Edits to a minibinder against a bacterial ribonuclease P protein

The target is the protein component of bacterial ribonuclease P.

Target sequence: MAFVPGWQPRTDGPCCSVGGPRDANGSAPNGAGFIMKTDADRLDEVMRRGRRIYRPAFTVYYMKQTPAPRPRIVAGQKVDKRAAARNKIRRRIRVILQKNLSANTGVIIIARKPILDLSFQQIKSELGSILNQIK

Starting binder sequence: MLSARERRRLYQAAARFLKEELGDDDNYRFASMMLNRAYNSGDPEYFEQYIDFLSGMKRALDA

Predicted complex (target, then binder):
């Protein structure tokens, strides 16, 4: 079940915060320093603090961010072992995101194997509905 | 409450999972970098939050 033996996921929804005093919520140093907040830093927040929506064909992690990072679309080997098929899944989802994702939402999408049973229009309808809800 | 040995075992399992699942994907380099960042941070809560995310990804992929 879990990818690591003995790991038990936490039971509740999104983590409240990272909790560390390093940066309280969302505070990055401004341009006075040489450290700039990147897309990777914003995606890290989505991974650790984002909300989750679970559907048969995909899982969506999201949170409001200004600015939002470029979205990440994961299609792993368990979905389809053929790289061309995984690339097609990612392209289809990317097109839907480009048209429907608001500018202030960071998102990570994990494609799941049942996505192979859906047409493009079915994926667009399901994901589009979710993207409209999380605006 | 993870020991250092338990964190190392989780790190190794997570690294294997990422390589096997994403190894020919642009997302592999990103996810591997984030795993290393979380592990090397010295902050157990940060590491555990990232492991929670990877566990969710694996569960999504497994069914």
């Amino acid at each position: 079940m879990a990818f690591v033996p003995g790991w038990q996921p936490r039971t509740d929804g999104p983590c409240c915060s990272v909790g560390g005093p390093r940066d309280a919520n969302g505070s990055a140093p401004n341009g006075a320093g040489f450290i700039m907040k990147t897309d990777a830093d914003r995606l890290d927040e989505v991974m650790r603090r984002g909300r989750r929506i679970y559907r048969p064909a995909f899982t969506v992690y999201y949170m409001k961010q200004t600015p939002a990072p470029r979205p990440r679309i994961v299609a792993g080997q368990k979905v389809d072992k053929r790289a061309a098929a995984r690339n097609k899944i990612r392209r289809r989802i990317r097109v839907i995101l480009q048209k429907n994702l608001s500018a202030n939402t960071g998102v990570i999408i994990i494609a799941r194997k049942p996505i192979l049973d859906l047409s493009f229009q079915q994926i667009k309808s399901e994901l589009g509905s979710i993207l409209n809800q999380i605006k | 409450m993870l020991s250092a040995r338990e964190r190392r075992r989780l790190y190794q399992a997570a690294a294997r999972f990422l390589k096997e699942e994403l190894g020919d994907d642009d997302n592999y380099r990103f996810a591997s970098m984030m795993l290393n960042r979380a592990y090397n941070s010295g902050d157990p809560e940060y590491f555990e939050q990232y492991i929670d995310f990877l566990s969710g990804m694996k569960r999504a992929l497994d069914a």

All structures, and all verdicts on whether an edit strengthens, weakens or preserves binding, are computed rather than measured.

Mutant 1. In the starting binder, Phe17 packs on target Phe3, Glu20 grazes target Gln77, and Phe53 rests on target Met47 and Tyr61. For Phe17→Tyr + Glu20→Asp + Phe53→Ala, the predicted binding call is much weakened, and the start remains the incumbent. No reliable pose emerges. Removing the ring at 53 plausibly leaves a hydrophobic gap, though the other edits may contribute.

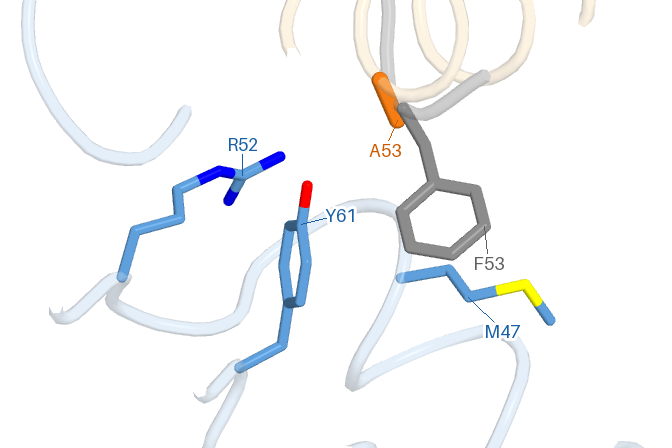
Phe53→Ala, laid onto the earlier pose, near target Met47, Arg52 and Tyr61, with the old side chain gray, the new one orange and target residues blue. Throughout, dashed lines are the polar contacts of just the one model drawn; some don't hold up in repeat predictions, and the text doesn't count them.

Mutant 2. Binder Leu10 lies against target Val4 and Trp7, while Arg59 brushes target Pro9. Engineered into the incumbent, Leu10→Ala + Arg59→Ala is predicted to tighten binding, and both edits are carried forward. Ala10 meets target Phe3, Ala59 makes no lasting contact, and binder Asp52 gains contacts with target Pro9 and the Arg10 backbone. Smaller side chains may let the target's N-terminal loop settle more comfortably.

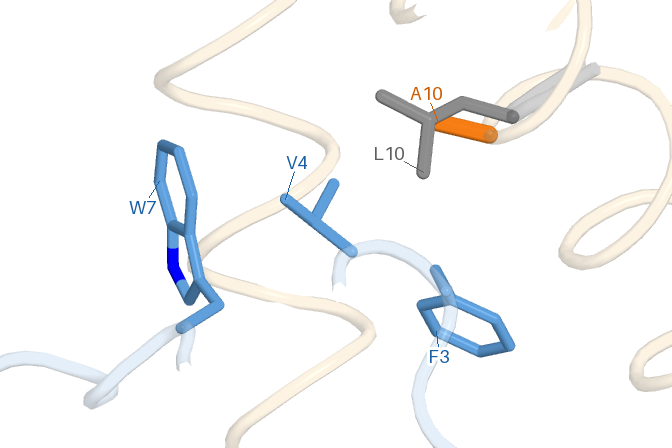
Leu10→Ala with target Phe3, Val4 and Trp7.

Mutant 3. Binder Glu21 packs along target Gly76 to Lys78 and hydrogen-bonds to that backbone; Glu20 skims target Gln77, and Asp24 has no steady partner. When it comes to Glu20→Thr + Glu21→Asp + Asp24→Trp, predicted binding gets much worse, so the incumbent stays. Asp21 keeps a backbone bond to target Gln77 and pairs with Lys78, but Thr20 and Trp24 hardly engage, and binder Asp25 loses its salt bridge to target Arg90. Shedding acidic groups beside this basic patch may be costly.

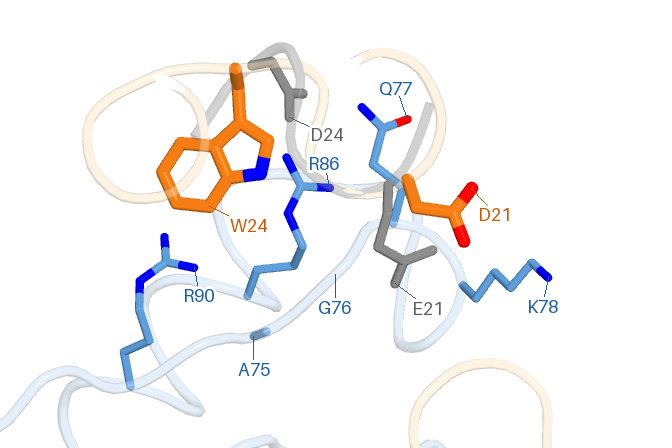
Glu21→Asp and Asp24→Trp with target Gly76 to Lys78, Arg86 and Arg90.

Mutant 4. Binder Glu48 leans on target Trp7, and Lys58 packs on target Phe3 while hydrogen-bonding to the Met1 backbone. The computed call for Glu48→Asp + Lys58→Leu is far weaker binding, and the pair is dropped. Asp48 makes no steady contact, and Leu58 packs on target Met1 and Phe3 but cannot make the side-chain hydrogen bond. Binder Ala10 and Ala14 also leave target Phe3, suggesting a looser hold on the N-terminal loop.

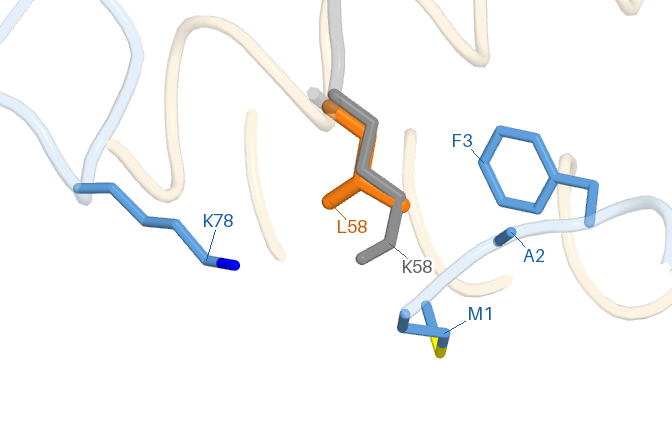
Lys58→Leu with target Met1, Ala2, Phe3 and Lys78.

Mutant 5. Binder Leu2 touches target Val4 and Trp7, Phe53 sits on target Met47 and Tyr61, and Leu61 lightly meets target Lys78, Ile110 and Ala111. Built into the incumbent, Leu2→Phe + Phe53→Met + Leu61→Pro greatly loosens modelled binding and is discarded. The complex cannot be placed with confidence. Proline may disrupt the end of the third helix, and methionine may fill the ring's space poorly.

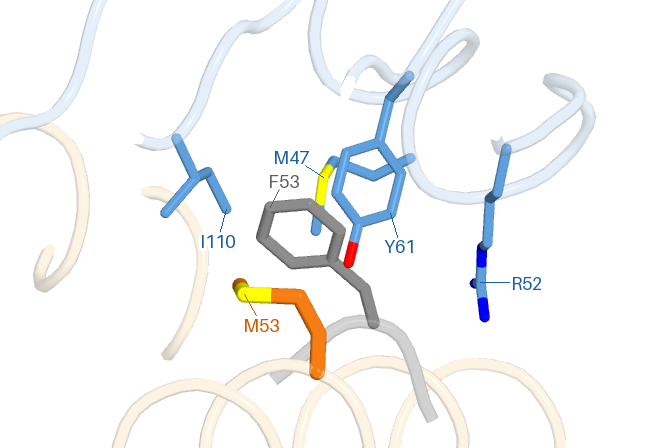
Phe53→Met with target Met47, Arg52, Tyr61 and Ile110.

Mutant 6. Binder Glu21 runs along target Gly76 to Lys78, and the terminal Ala63 just reaches target Arg112. With Glu21→Ser + Ala63→Ile, predicted binding stays about where it was, and the incumbent is kept. Ser21 retains only the backbone-to-backbone bond with target Gln77, while Ile63 packs on target Lys78 and binder Asp26 pairs with target Arg72. Either the glutamate side chain matters little or these gains offset its loss.

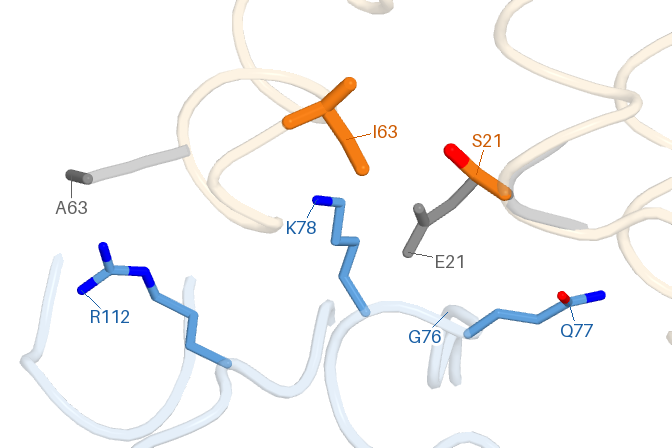
Glu21→Ser and Ala63→Ile with target Gly76, Gln77, Lys78 and Arg112.

Mutant 7. Binder Leu2 contacts target Val4 and Trp7. Asn27 hydrogen-bonds to target Arg72 and the Ile73 backbone and packs on Val74, while Gln49 packs on target Cys15 and Arg48, hydrogen-bonding to the latter. For Leu2→Tyr + Asn27→Asp + Gln49→Ala, the predicted call is weakened, leaving the incumbent in place. Tyr2 keeps only target Val4, Asp27 only a salt bridge to target Arg72, and Ala49 only packing on target Arg48. The new charge pair probably does not repay the lost amide hydrogen bonds.

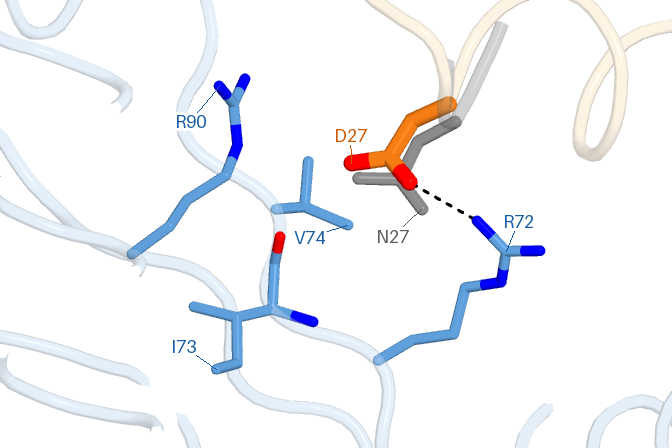
Asn27→Asp with target Arg72, Ile73, Val74 and Arg90.

Mutant 8. Binder Met34 packs on target Asp44 and Met47, and Ser55 on target Pro9. Introduced into the incumbent, Met34→Glu + Ser55→Ala is expected to loosen binding sharply and is not kept. No dependable pose is found. A carboxylate between an aspartate and a methionine would face both repulsion and partial burial, making Glu34 the likelier cause.

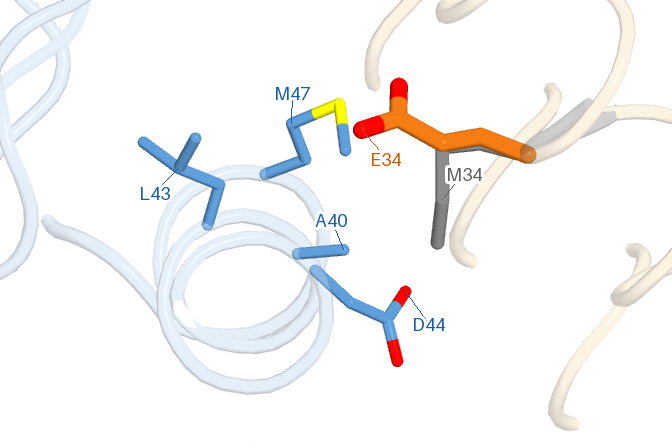
Met34→Glu, laid onto the earlier pose, with target Ala40, Leu43, Asp44 and Met47.

Mutant 9. Binder Ala10 and Leu54 both touch target Phe3, and Gln49 contacts target Cys15 and Arg48. As for Ala10→Tyr + Gln49→Tyr + Leu54→Val, computed binding gets far worse, and the incumbent stands. Val54 still meets target Phe3, and Tyr49 packs on target Arg10 and Arg48 without the hydrogen bond. Tyr10 takes up target Val4 and Trp7, which binder Leu2 loses, so bulk at 10 may displace the loop.

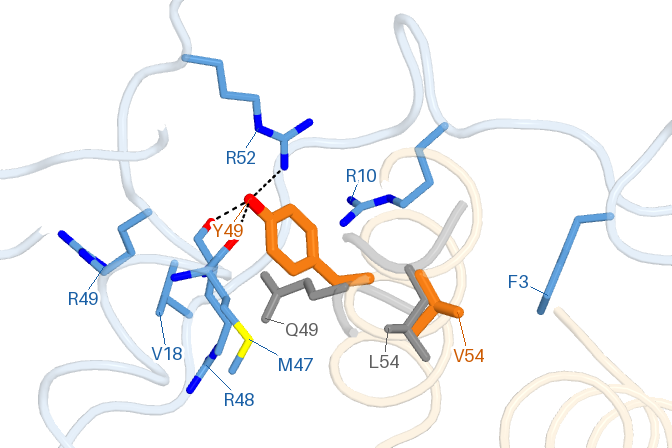
Gln49→Tyr and Leu54→Val with target Phe3, Arg10, Met47 and Arg48.

Mutant 10. Binder Met34 spans target Asp44 and Met47, Glu48 rests on target Trp7, and Asp62 forms a salt bridge with target Lys78. The prediction for Met34→Val + Glu48→Arg + Asp62→Ser is greatly weakened binding, and the edits are set aside. Val34 keeps only target Met47, while Arg48 and Ser62 scarcely reach their former partners. Losing two acids and adding an arginine probably suits this basic target poorly.

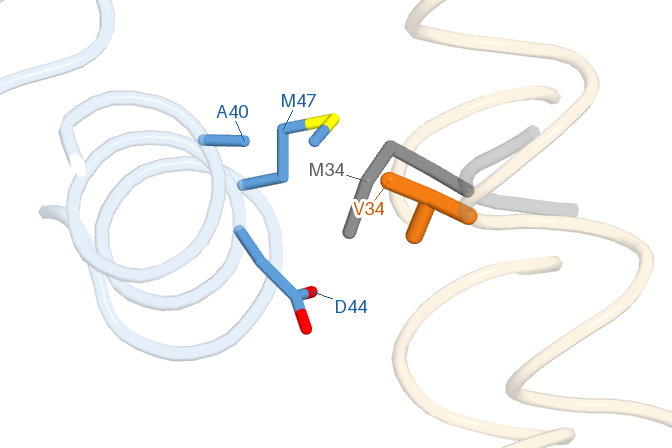
Met34→Val with target Ala40, Asp44 and Met47.

Mutant 11. Binder Met34 again starts on target Asp44 and Met47, with Gln49 against target Cys15 and hydrogen-bonded to target Arg48. Engineered into the incumbent, Met34→Val + Gln49→Met markedly loosens predicted binding and is rejected. Val34 only grazes target Asp44, and Met49 packs on target Arg48 with no hydrogen bond. Valine may be too short here, though the missing amide could matter as much.

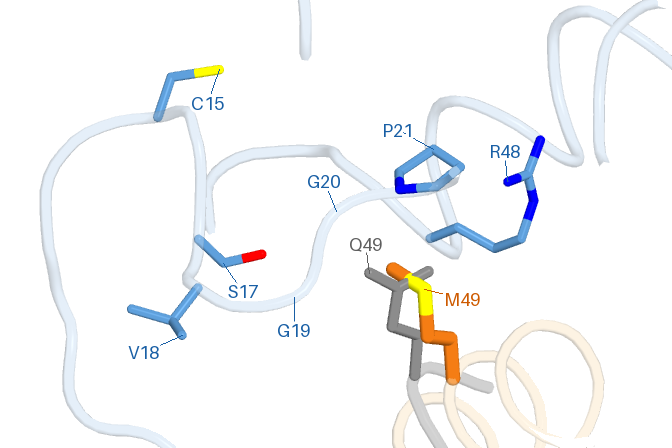
Gln49→Met with target Cys15, Ser17, Val18 and Arg48.

Mutant 12. Binder Ala14 packs on target Phe3, and Glu48 on target Trp7. When it comes to Ala14→Ile + Glu48→Lys, modelled binding gets much worse, so the incumbent holds. The pose shifts, neither new residue finds a steady partner, and binder Ala10 and Ala13 lose target Phe3. Isoleucine may crowd the space that ring occupies, and the charge reversal may add to the cost.

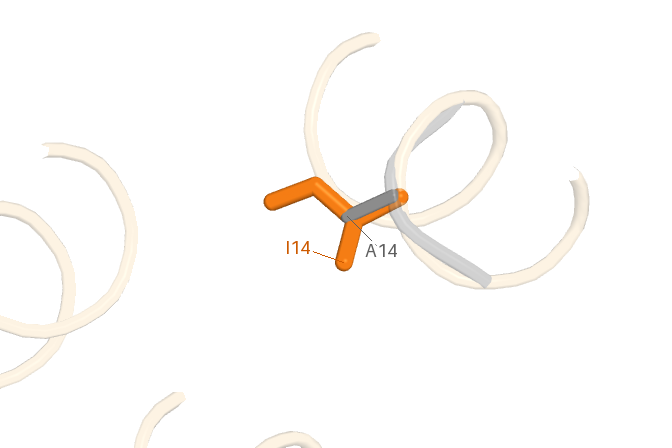
Ala14→Ile, with the old binder laid onto the new pose and no target residue close enough to draw.

Mutant 13. Binder Glu21 lines target Gly76 to Lys78, Ala31 has no steady contact, and Met34 packs on target Asp44 and Met47. For Glu21→Asp + Ala31→Phe + Met34→Ile, the predicted call is improved, and this mutant becomes the incumbent. Phe31 packs on target Met47, Arg72 and Val74, Ile34 holds Met47, and Asp21 keeps the backbone bond to target Gln77. Binder Gly23 gains a hydrogen bond to target Arg86, and Asp24 takes over the target Arg90 bridge from Asp25. The ring plausibly fills unused hydrophobic space, although no edit is tested alone.

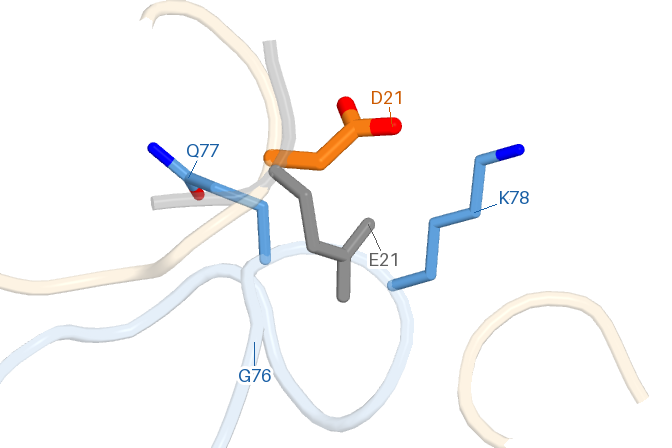
Glu21→Asp with target Gly76, Gln77 and Lys78.

Mutant 14. Binder Phe30 nestles among target Ala40, Leu43, Met47 and Arg72, Arg37 bridges target Asp41 and Asp44, and Phe53 covers target Met47, Tyr61 and Ile108. Placed in the incumbent, Phe30→Tyr + Arg37→Gln + Phe53→Ile is predicted to loosen binding severely and goes no further. The model yields no trustworthy pose. A buried hydroxyl, lost salt bridges or a missing ring could each be responsible.

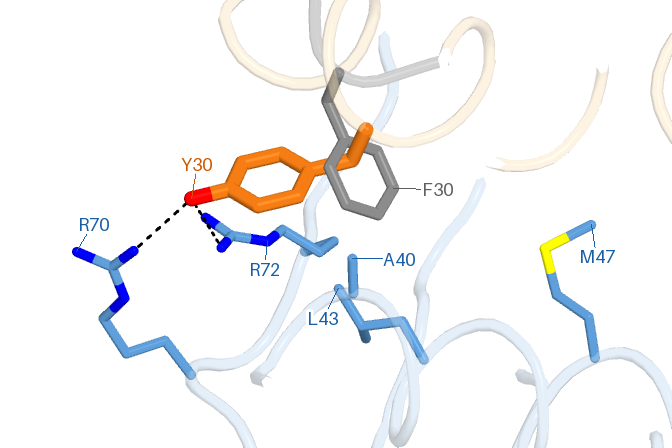
Phe30→Tyr with target Ala40, Leu43, Met47, Arg70 and Arg72.

Mutant 15. Binder Glu20 is in slight contact with target Gln77, and Leu22 packs on target Val74. With Glu20→Gln + Leu22→Met, expected binding stays roughly level, and the incumbent is retained. Both contacts persist, probably because 20 is peripheral and methionine supplies a similar nonpolar surface.

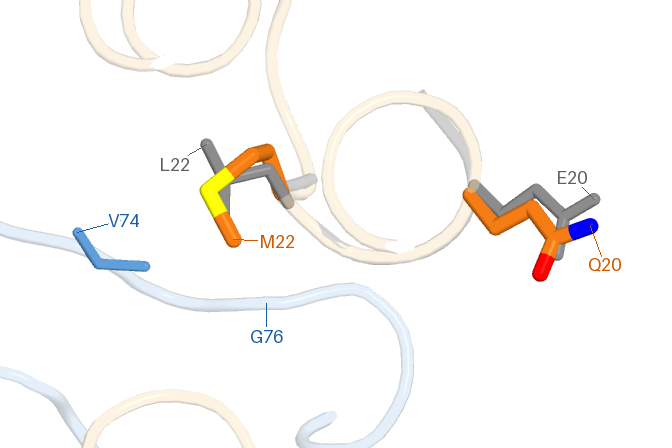
Leu22→Met and Glu20→Gln with target Val74 and Gly76.

Mutant 16. Binder Asp26 pairs with target Arg72, and Phe31 packs on target Met47, Arg72 and Val74. Ala60 touches target Ile110 and Arg112, bonding to the latter through its backbone. The computed call for Asp26→Phe + Phe31→Met + Ala60→Ser is much weakened, and none is adopted. Phe26 trades the salt bridge for packing, Met31 reaches only target Met47, and Ser60 hydrogen-bonds to target Thr59 and Arg112 but leaves Ile110. Those polar gains apparently fail to cover the losses, which include binder contacts with target Arg86.

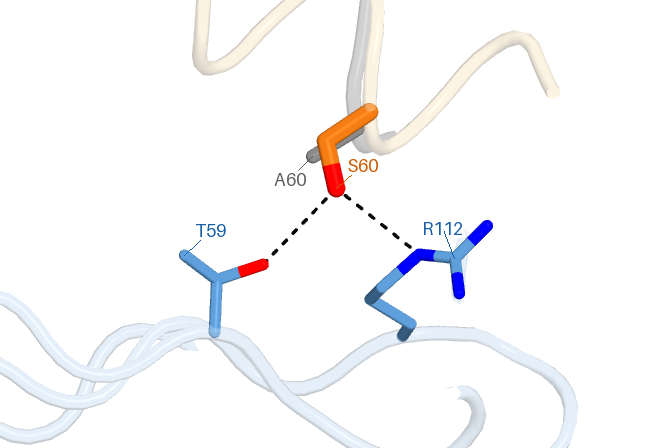
Ala60→Ser, with the old binder laid onto the new pose, near target Thr59 and Arg112.

Mutant 17. Binder Asp52 hydrogen-bonds to target Trp7 and bridges target Arg10 and Arg52; Leu54 packs on target Phe3, and Ala63 brushes target Arg112. Engineered into the incumbent, Asp52→Phe + Leu54→Ile + Ala63→Asn roughly preserves predicted binding and is not carried forward. Phe52 packs on target Trp7 and Pro9, Ile54 keeps Phe3, and Asn63 remains marginal. Ring packing, along with new salt bridges from binder Asp43 and Glu45 to target Arg22 and Arg10, may compensate for the aspartate.

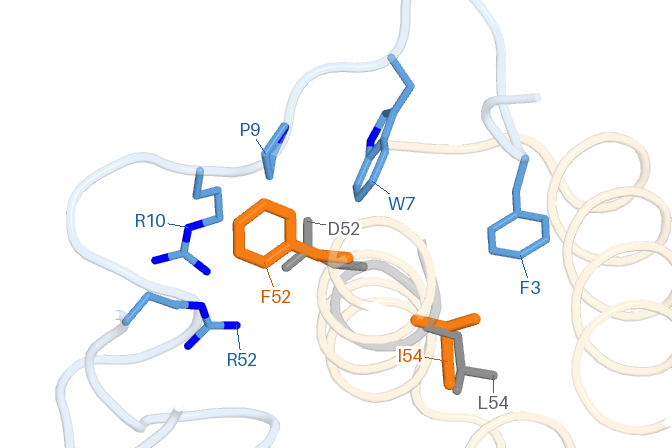
Asp52→Phe and Leu54→Ile with target Phe3, Trp7, Pro9, Arg10 and Arg52.

Mutant 18. Binder Leu2 touches target Val4, Phe31 spans target Met47, Arg72 and Val74, and Ala60 sits against target Ile110 and Arg112. When it comes to Leu2→Ile + Phe31→Leu + Ala60→Ile, predicted binding gets far worse, and the incumbent stays. The pose shifts, with Ile2 moving to target Trp7 and Leu31 keeping only target Met47. Ile60 adds packing on target Thr59 and Tyr61 but loses the backbone bond to Arg112. Its bulk may push the helix aside while leucine underfills the ring's site.

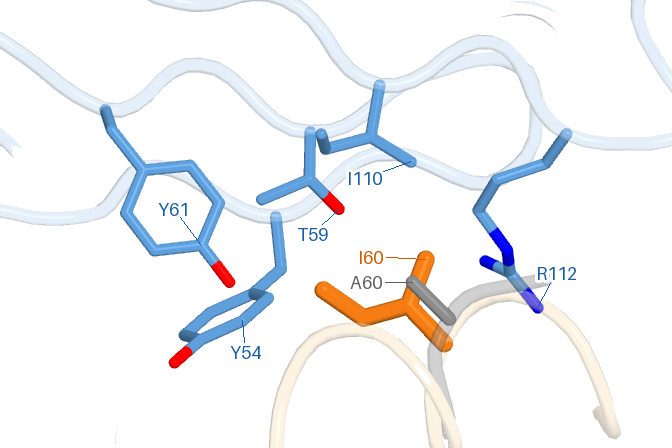
Ala60→Ile with target Tyr54, Thr59, Tyr61, Ile110 and Arg112.

The best design overall is mutant 13, which carries Leu10→Ala + Glu21→Asp + Ala31→Phe + Met34→Ile + Arg59→Ala. It has a confidently modelled interface and is predicted to bind better than the start.

Final binder sequence: MLSARERRRAYQAAARFLKEDLGDDDNYRFFSMILNRAYNSGDPEYFEQYIDFLSGMKAALDA

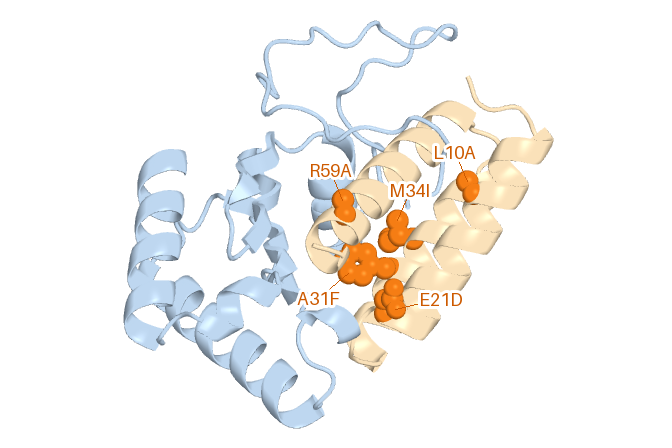
The whole final complex, with the target pale blue, the binder pale orange and side chains that differ from the start as orange spheres.

Because edits always come in groups, preferences at single positions are inferences. The predictions favor a hydrophobic center around target Met47, with phenylalanines at binder positions 30, 31 and 53 and isoleucine or methionine at 34. At the target's N-terminal loop, they favor alanine at binder 10 and 14, with Phe17, Lys58 and leucine or isoleucine at 54 against target Phe3.

Around this center, they favor matched polar partners: binder Asp24 with target Arg90, Asp26 and Asn27 with target Arg72, Arg37 with target Asp41 and Asp44, Gln49 with target Arg48, and Asp62 with target Lys78. Binder positions 20, 21, 22, 52 and 63 appear more tolerant. The changes to avoid, on these predictions, are losing the central rings, glutamate or valine at 34, replacing Glu48 or Gln49, added bulk at 10, 14 or 60, and proline in the last helix.